# Designing a nanobody against a RelE/StbE family toxin

The target is a type II toxin-antitoxin system mRNA interferase toxin of the RelE/StbE family, from Bacteria candidate phyla.

Target sequence: MKIISIKISSHYAKTFDCLPQRAQRKAIEKIKVFQENPFDLSLRTHPLSGKEYKTWAFWIDFRYRIKFFFLSEREVLFLEAGTHSIYK

Starting nanobody, numbered sequentially along the chain: QVQLVESGGGLVRPGGSLRLSCAASGSISDAVVLGWYRQAPGKQRELVARIIEDGSTFYADSVKGRFTISRDNAKNAVYLQMNSLKPEDTAVYYCNAIYDDGDLDDYWGQGTQVTVSS

Modelled complex:
Amino acid sequence: MKIISIKISSHYAKTFDCLPQRAQRKAIEKIKVFQENPFDLSLRTHPLSGKEYKTWAFWIDFRYRIKFFFLSEREVLFLEAGTHSIYK
Amino acid sequence: QVQLVESGGGLVRPGGSLRLSCAASGSISDAVVLGWYRQAPGKQRELVARIIEDGSTFYADSVKGRFTISRDNAKNAVYLQMNSLKPEDTAVYYCNAIYDDGDLDDYWGQGTQVTVSS
């Protein structure tokens, strides 16, 4: 299950820019893993609480996450990057 | 809070066209995802189409090539142009908007009936 399209929201772009440089570099590496298999065990990909439109998150590392939404089976929209507080 | 109101539904013969409109009480330019869903009697609600901030669109396989989603941020409106309608398209169509203001907040309209019948 390879992801063929990653879109980003403007909020994601801003929150990503606010990450420490080390977290940004780690995120880039994790995004490559995500593109090959979004459910790779190293990502700890999991659904967040939601109604009919489930949001998901995966780990950059222990502190940082990326929140995303499936636009289709193989297409995603990244919504936010930050600490686990982005789960709300 | 955003209110969504669909309009433009009706009765149409197979092969015909309809244009659905969804008016929003708030700005749709801040929505991260806008979409149309439909629910036929006795079935689960299903995705029809989505459009995101950058204008990219996404469609269910069953409607690709026949339906077009669009948005007009100035009018706070989302549209669904439905061409080459089939009886299988008969359903209540719902507008949906998803906002990200720390939480993902989704809003739904009341729906508009589309009936495709000979």
């Amino acid at each position: 299950m390879k992801i063929i399209s990653i879109k980003i929201s403007s909020h994601y772009a801003k929150t990503f820019d606010c990450l420490p440089q080390r977290a940004q570099r780690k995120a880039i590496e994790k995004i490559k893993v995500f593109q090959e298999n979004p459910f790779d065990l190293s990502l700890r990909t999991h659904p967040l609480s939601g109604k009919e439109y489930k949001t998901w998150a995966f780990w950059i590392d222990f502190r940082y996450r990326i929140k995303f939404f499936f636009l289709s089976e193989r297409e995603v929209l990244f919504l936010e990057a930050g600490t686990h507080s982005i789960y709300k | 809070q955003v209110q969504l109101v669909e309009s433009g539904g009706g009765l149409v013969r197979p092969g015909g066209s309809l244009r659905l409109s969804c008016a929003a009480s708030g700005s749709i330019s801040d929505a991260v995802v806008l979409g149309w869903y439909r629910q036929a009697p006795g079935k689960q609600r299903e995705l029809v189409a989505r459009i995101i901030e950058d204008g990219s669109t996404f469609y269910a396989d069953s409607v690709k090539g026949r339906f077009t989603i669009s948005r007009d941020n100035a009018k706070n409106a989302v549209y669904l142009q439905m061409n080459s309608l089939k009886p299988e398209d008969t359903a209540v169509y719902y507008c949906n908007a998803i906002y990200d203001d720390g939480d993902l907040d989704d809003y739904w309209g009341q729906g508009t009936q589309v009936t495709v019948s000979s």

Every structure and outcome here is a computational prediction, not a laboratory measurement.

## CDR3 beside target T55 and L79

Q: In round 1, the starting design is the incumbent, and its CDR3 residue L104 rests against target T55 and L79. Rate L104W: helps, hurts, or neutral?

A: Neutral, as predicted, so the incumbent stays. Tryptophan reaches target H11, K67, L79 and E80 and hydrogen-bonds to E80. Binder D100 trades its salt bridge with target K67 for contact with H11, so gains and losses may cancel.

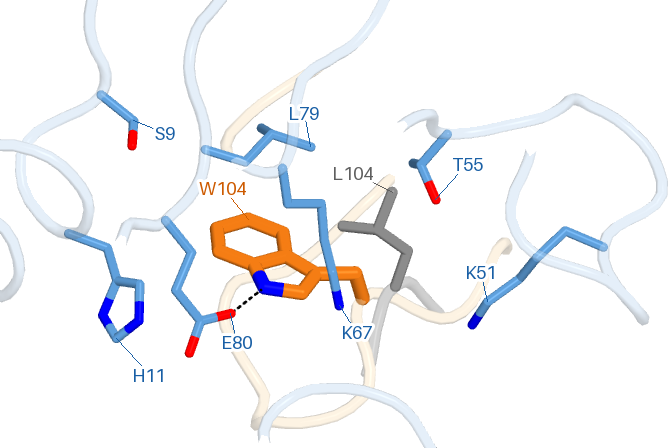
L104W near target H11, K67, L79 and E80, with the old side chain gray, the new one orange and target residues blue. Dashes in these pictures mark polar contacts in a single prediction; the description keeps to bonds found in a majority of the models.

Q: Round 2 changes the same leucine. Would you expect L104D to help this binder engage the target?

A: No, it should hinder engagement. The model finds no reliable pose, plausibly because a short, charged side chain makes a poor partner for nonpolar target L79.

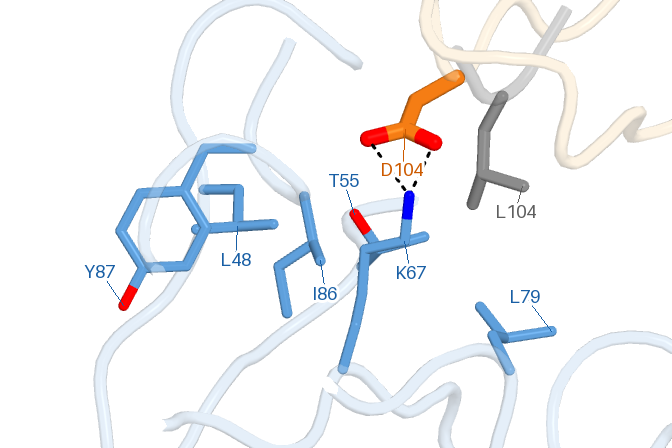
L104D near target T55, K67 and L79.

Q: Round 3 pairs L104I with S56G, in CDR2, where the serine hydrogen-bonds to target K7. Tell me plainly whether the pair helps or harms binding.

A: Harms, by prediction, and the binder's placement becomes uncertain. Glycine lacks the hydroxyl and isoleucine branches differently from leucine, but either mutation could be responsible.

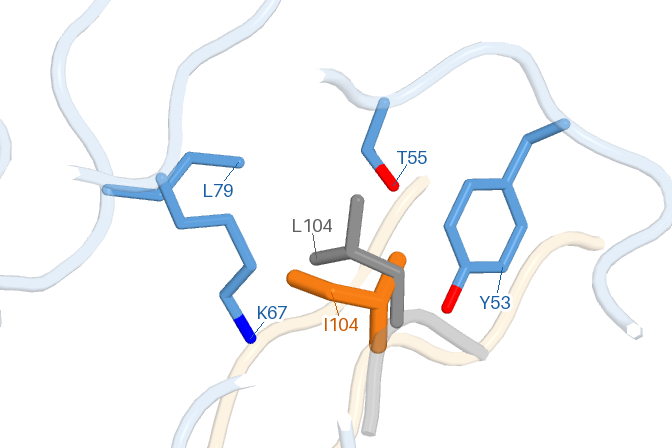
L104I near target Y53, T55 and L79.

## CDR2 and the target strands around K7 and L71

Q: Binder I52 lies against target K7, L71 and L77, while I98 in CDR3 meets target Y53 and F69. How should round 4's I52V plus I98F rank against the incumbent?

A: Below it in predicted binding, with no dependable pose. Valine might underfill one site or phenylalanine crowd the other; this round cannot separate them.

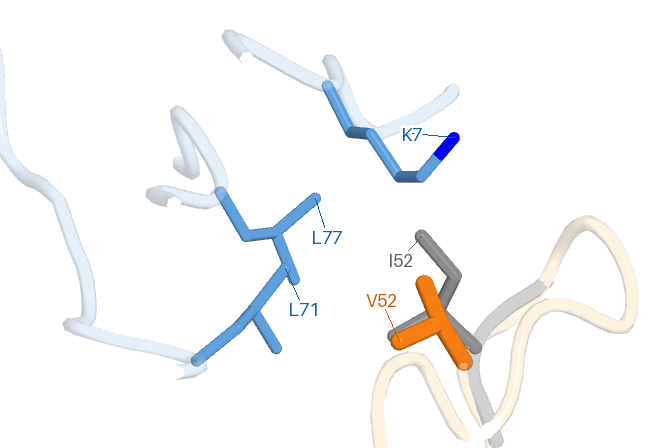
I52V near target K7, L71 and L77.

Q: A quick one for round 5: does S56T, at the serine bonded to target K7, make the binder bind better?

A: No, it is predicted to bind worse, and no convincing pose emerges. Threonine keeps a hydroxyl, so its extra methyl group may be the difficulty.

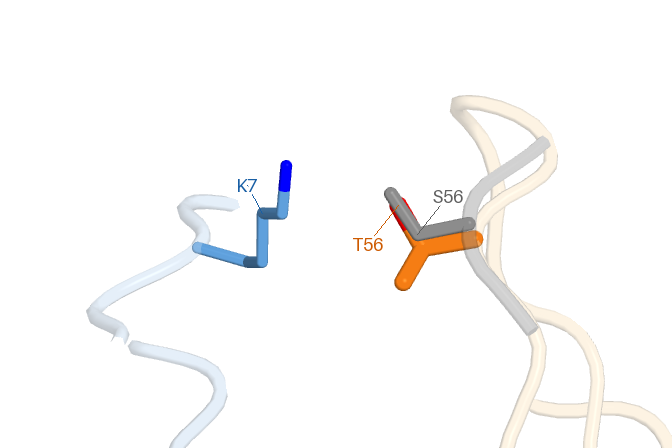
S56T beside target K7.

Q: Binder F58 sits on target L71 and E75, and N96 in CDR3 has no consistent partner. Rate round 6's F58Y plus N96M: helps, hurts, or neutral?

A: Neutral in the prediction, and neither is kept. Tyrosine holds on to target L71 but loses E75, while methionine finds no lasting contact. A ring of similar size seems tolerable at position 58.

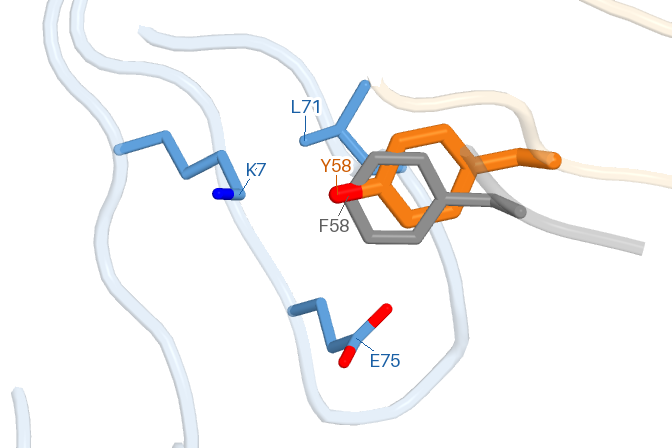
F58Y near target K7, L71 and E75.

Q: Round 7 again replaces the serine that bonds to target K7. Would you expect S56H to help engagement?

A: No, it should get in the way, and the model cannot place the binder with confidence. With threonine also disfavored, this position probably needs serine's combination of small size and a hydroxyl.

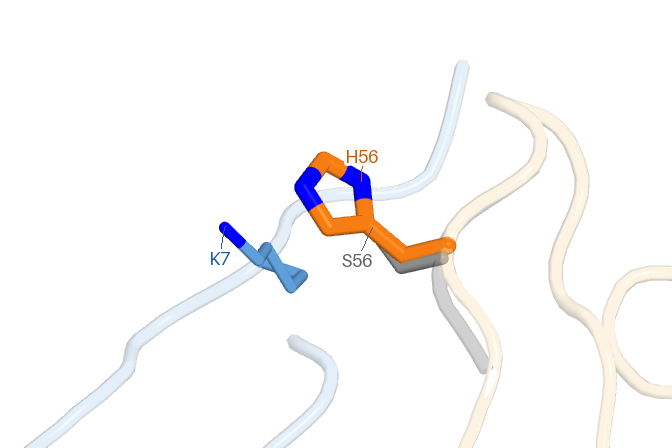
S56H beside target K7.

Q: Round 8 returns to the phenylalanine on target L71 and E75. Plainly, does F58W help or harm binding?

A: It harms predicted binding greatly, leaving no trustworthy pose. The double ring may be too bulky for a site that accommodates phenylalanine or tyrosine.

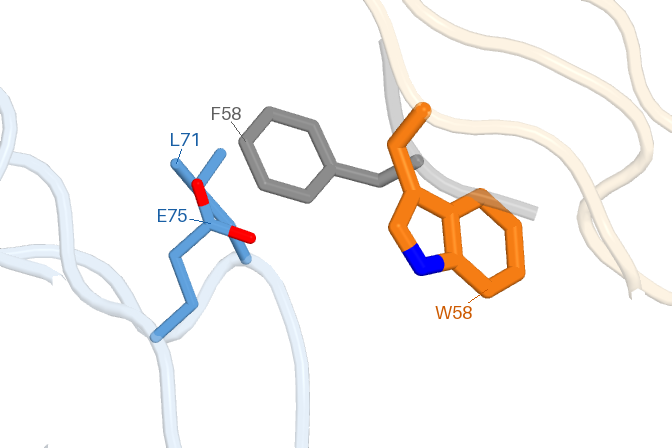
F58W near target L71 and E75.

## CDR3 across target H11, K67 and F69

Q: Binder D100, in CDR3, forms a salt bridge with target K67 and lies near the like-charged target E80. Where should round 9's D100F rank against the incumbent?

A: Far above it in predicted binding, and it becomes the incumbent. The ring settles against target H11, K67, L79 and E80. Covering this patch and removing the repulsion from E80 probably outweigh the lost salt bridge. Elsewhere, binder L104 shifts from target L79 to F69, and binder D54 loses its salt bridge with target K7.

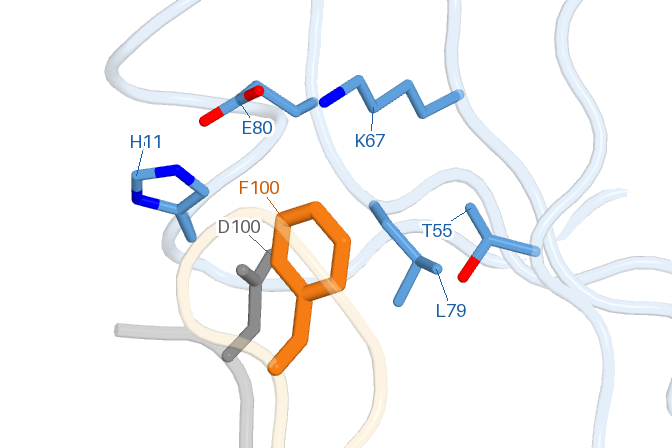
D100F among target H11, K67, L79 and E80.

Q: In the new incumbent, I98 leans on target F69. Briefly, does round 10's I98V improve binding?

A: No, predicted binding falls. Valine touches target Y53 instead, and binder D54 regains its salt bridge with target K7. The shorter side chain may leave F69 less well covered.

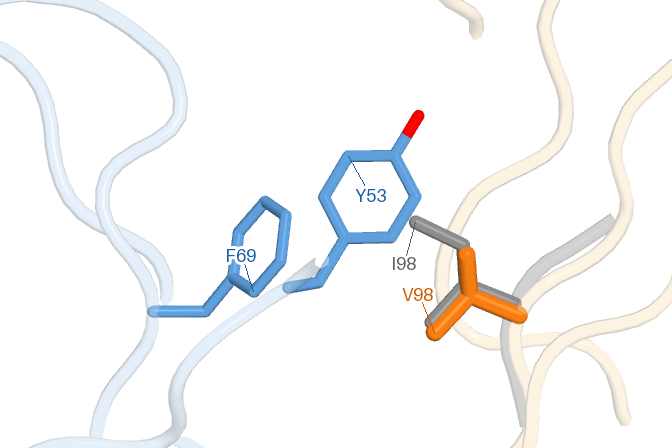
I98V near target Y53 and F69.

Q: V33, in CDR1, contacts target F69, while D103, in CDR3, has no stable partner in this incumbent. Rate round 11's V33I plus D103T: helps, hurts, or neutral?

A: Predicted neutral, so neither is adopted. Isoleucine keeps target F69 and adds L77, and threonine stays unengaged. Binder L104 slips off target T55 and F69, which may offset the added packing.

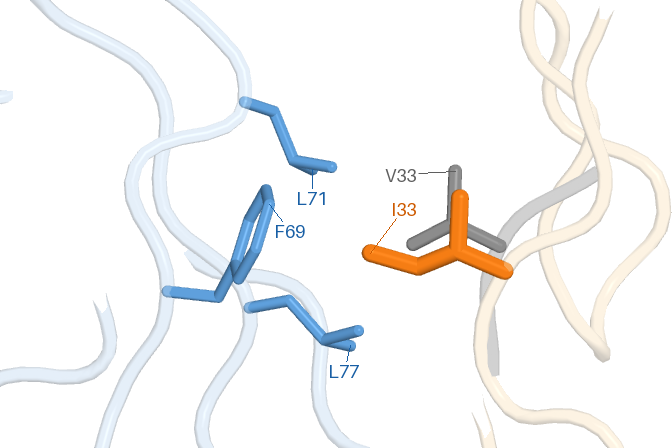
V33I near target F69, L71 and L77.

Q: Round 12 changes the unpartnered D103 along with L104, which now lies on target K54, T55 and F69. Would you expect D103N plus L104T to help engagement?

A: No, the pair should weaken it. Asparagine makes no lasting contact, and threonine only grazes target K51 and T55. Lost leucine packing is a likely cause, though the two mutations are not separated.

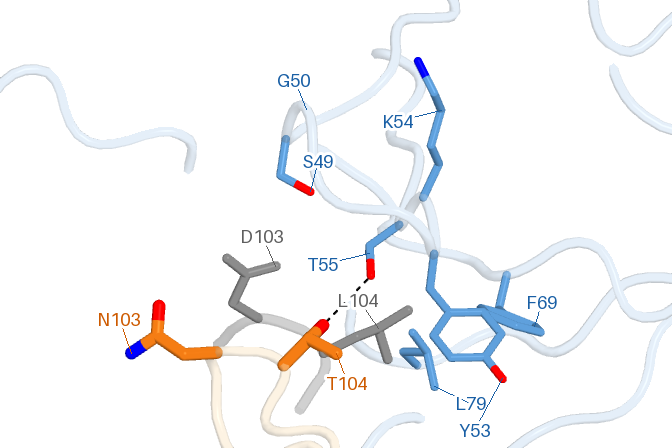
L104T and D103N near target S49, K54, T55 and F69.

Q: The backbone of binder G102, in CDR3, hydrogen-bonds to target K67. Tell me plainly whether round 13's G102D helps or harms binding.

A: Harms, according to the model. Despite its opposite charge, aspartate hardly reaches target K67, and the backbone bond disappears. Glycine may permit a loop shape that a side chain disturbs.

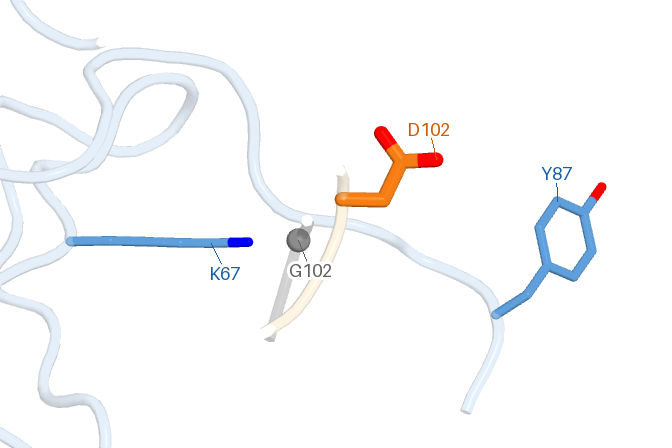
G102D near target K67 and Y87.

Q: Round 14 replaces just the leucine on target K54, T55 and F69. How should L104S rank against the incumbent?

A: Below it in predicted binding. Serine merely brushes target K51, and binder F100 moves from target H11 and K67 toward T55 and F69. A large nonpolar residue at 104 seems to help hold the loop in place.

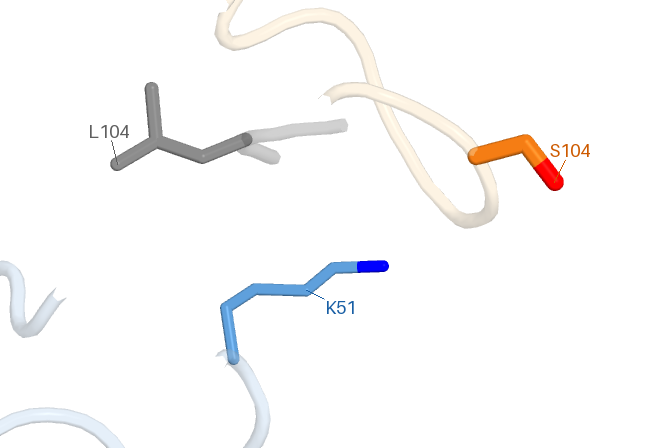
L104S near target K51, with the old binder laid onto the new pose.

Q: Binder F100 covers target H11, K67, L79 and E80, and G102 bonds to K67 through its backbone. In short, does round 15's F100S plus G102L improve binding?

A: No, predicted binding drops sharply. Serine retains only target H11, and leucine finds no steady partner. Ring packing and the backbone bond vanish together, so the blame cannot be divided.

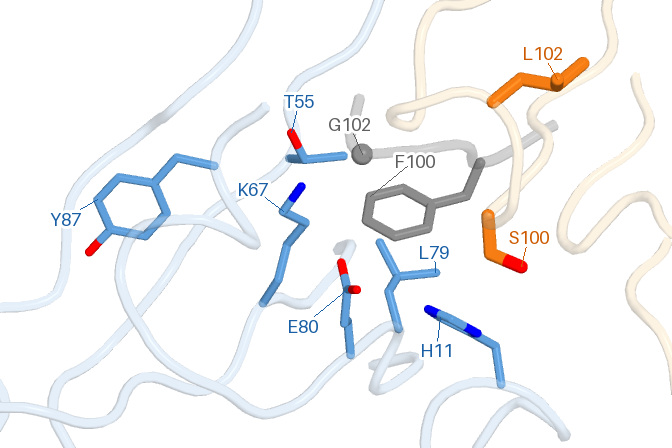
F100S and G102L near target H11, K67, L79 and E80.

Q: Round 16 alters only that phenylalanine on target H11, K67, L79 and E80. Rate F100L: helps, hurts, or neutral?

A: It hurts badly in the prediction. Leucine keeps target H11 and L79 but misses K67 and E80, and binder G102 loses its backbone bond. Being nonpolar is apparently not enough; the patch seems to need a broad, flat ring.

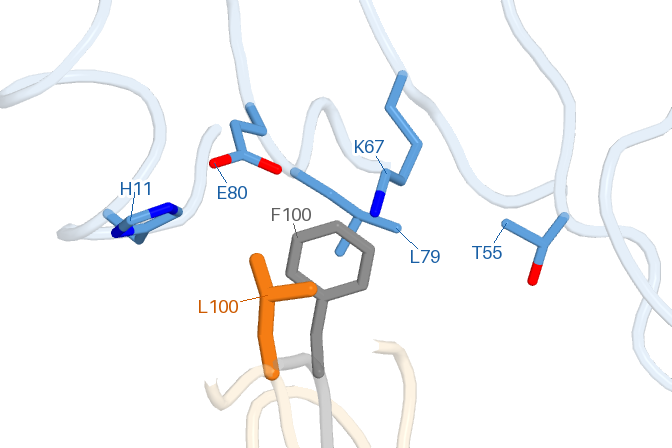
F100L near target H11, K67, L79 and E80.

## CDR1 and CDR3 around target Y53 and its neighbors

Q: Binder V33 and I98 both contact target F69. Would you expect round 17's V33I plus I98V to help engagement?

A: Yes, it should help, and both mutations join D100F in the incumbent. I33 spans target Y53, F69 and L77, V98 meets Y53, and binder N96 now packs against and hydrogen-bonds to Y53. Since I98V alone is unfavorable, the larger residue at 33 may fill space that the smaller one at 98 vacates.

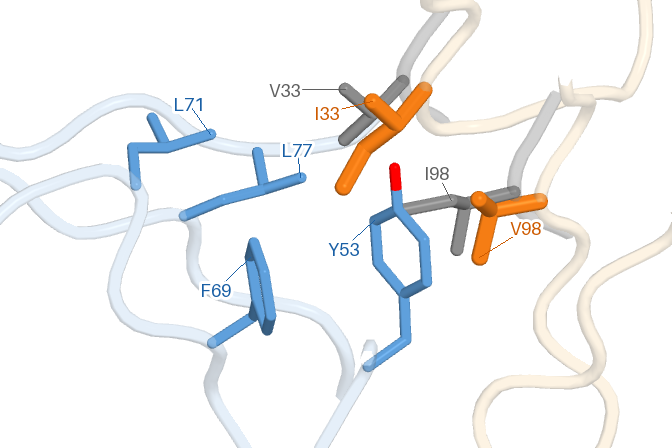
V33I and I98V near target Y53, F69 and L77.

Q: In this incumbent, binder D103 hydrogen-bonds to target S49. Put plainly, does round 18's D103T help or harm binding?

A: It is predicted to do great harm. Threonine has no consistent contact, and binder L104 loses both its backbone bond to target T55 and its packing against L79. The aspartate may now anchor the loop, which would explain why the same mutation passes in round 11, when D103 has no partner.

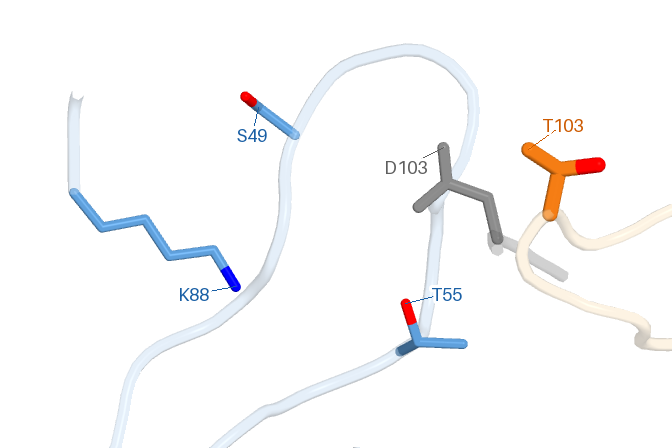
D103T near target S49, T55 and K88.

Q: Binder F100 still covers target H11, K67, L79 and E80, with G102 bonded to K67. How should round 19's F100L plus G102L rank against the incumbent?

A: Far below it in predicted binding. L100 reaches only target H11 and L79, L102 stays unengaged, and binder D103 loses its bond to target S49. F100L alone is very costly in round 16, so G102L's share is unclear.

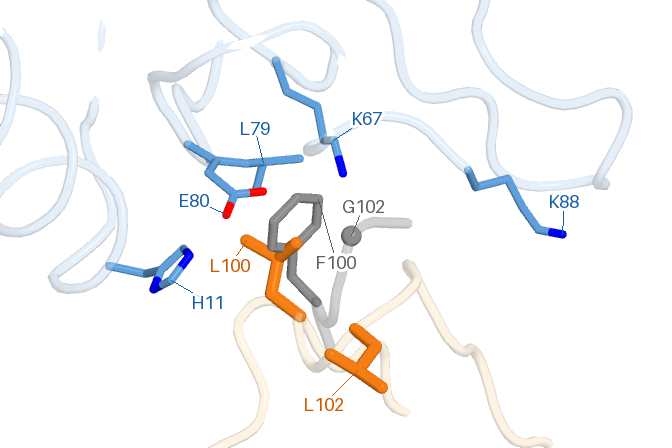
F100L and G102L near target H11, K67, L79 and E80.

## The whole interface

The best design is that of round 17, carrying V33I, I98V and D100F. Its predicted binding is far better than the start's, and its interface is modelled with confidence.

Final sequence: QVQLVESGGGLVRPGGSLRLSCAASGSISDAVILGWYRQAPGKQRELVARIIEDGSTFYADSVKGRFTISRDNAKNAVYLQMNSLKPEDTAVYYCNAVYFDGDLDDYWGQGTQVTVSS

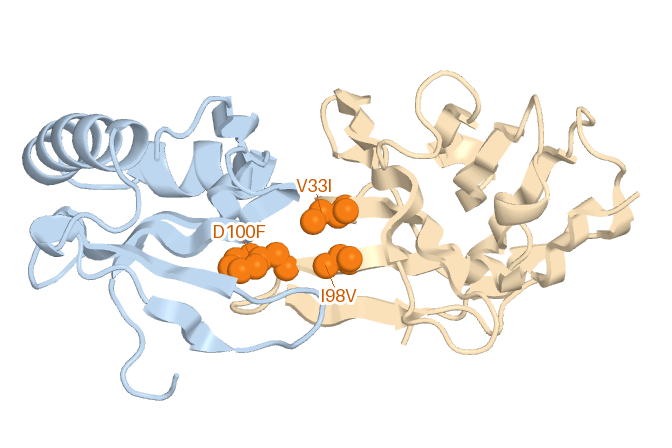
The final complex, with the target pale blue, the binder pale orange and the side chains that differ from the start as orange spheres.

The predictions favor an aromatic ring at binder position 100, over target H11, K67, L79 and E80, in preference to aspartate or leucine. They favor a large nonpolar residue at 104, and I33 paired with V98 around target Y53, F69 and L77, supported by binder Y37 and N96 on Y53. Binder G102 and D103 are best kept for their hydrogen bonds to target K67 and S49.

In CDR2, they favor a small serine at 56 facing target K7 and a single aromatic ring at 58 on target L71. Binder R50, E53 and D54 add polar contacts to target L71, S10 and K7, respectively, though no round tests them.

The changes to avoid, by these predictions, are small polar or acidic residues at 104, larger residues at 56, tryptophan at 58, aspartate at 102, threonine at 103 once the S49 bond has formed, and valine at 98 without isoleucine at 33.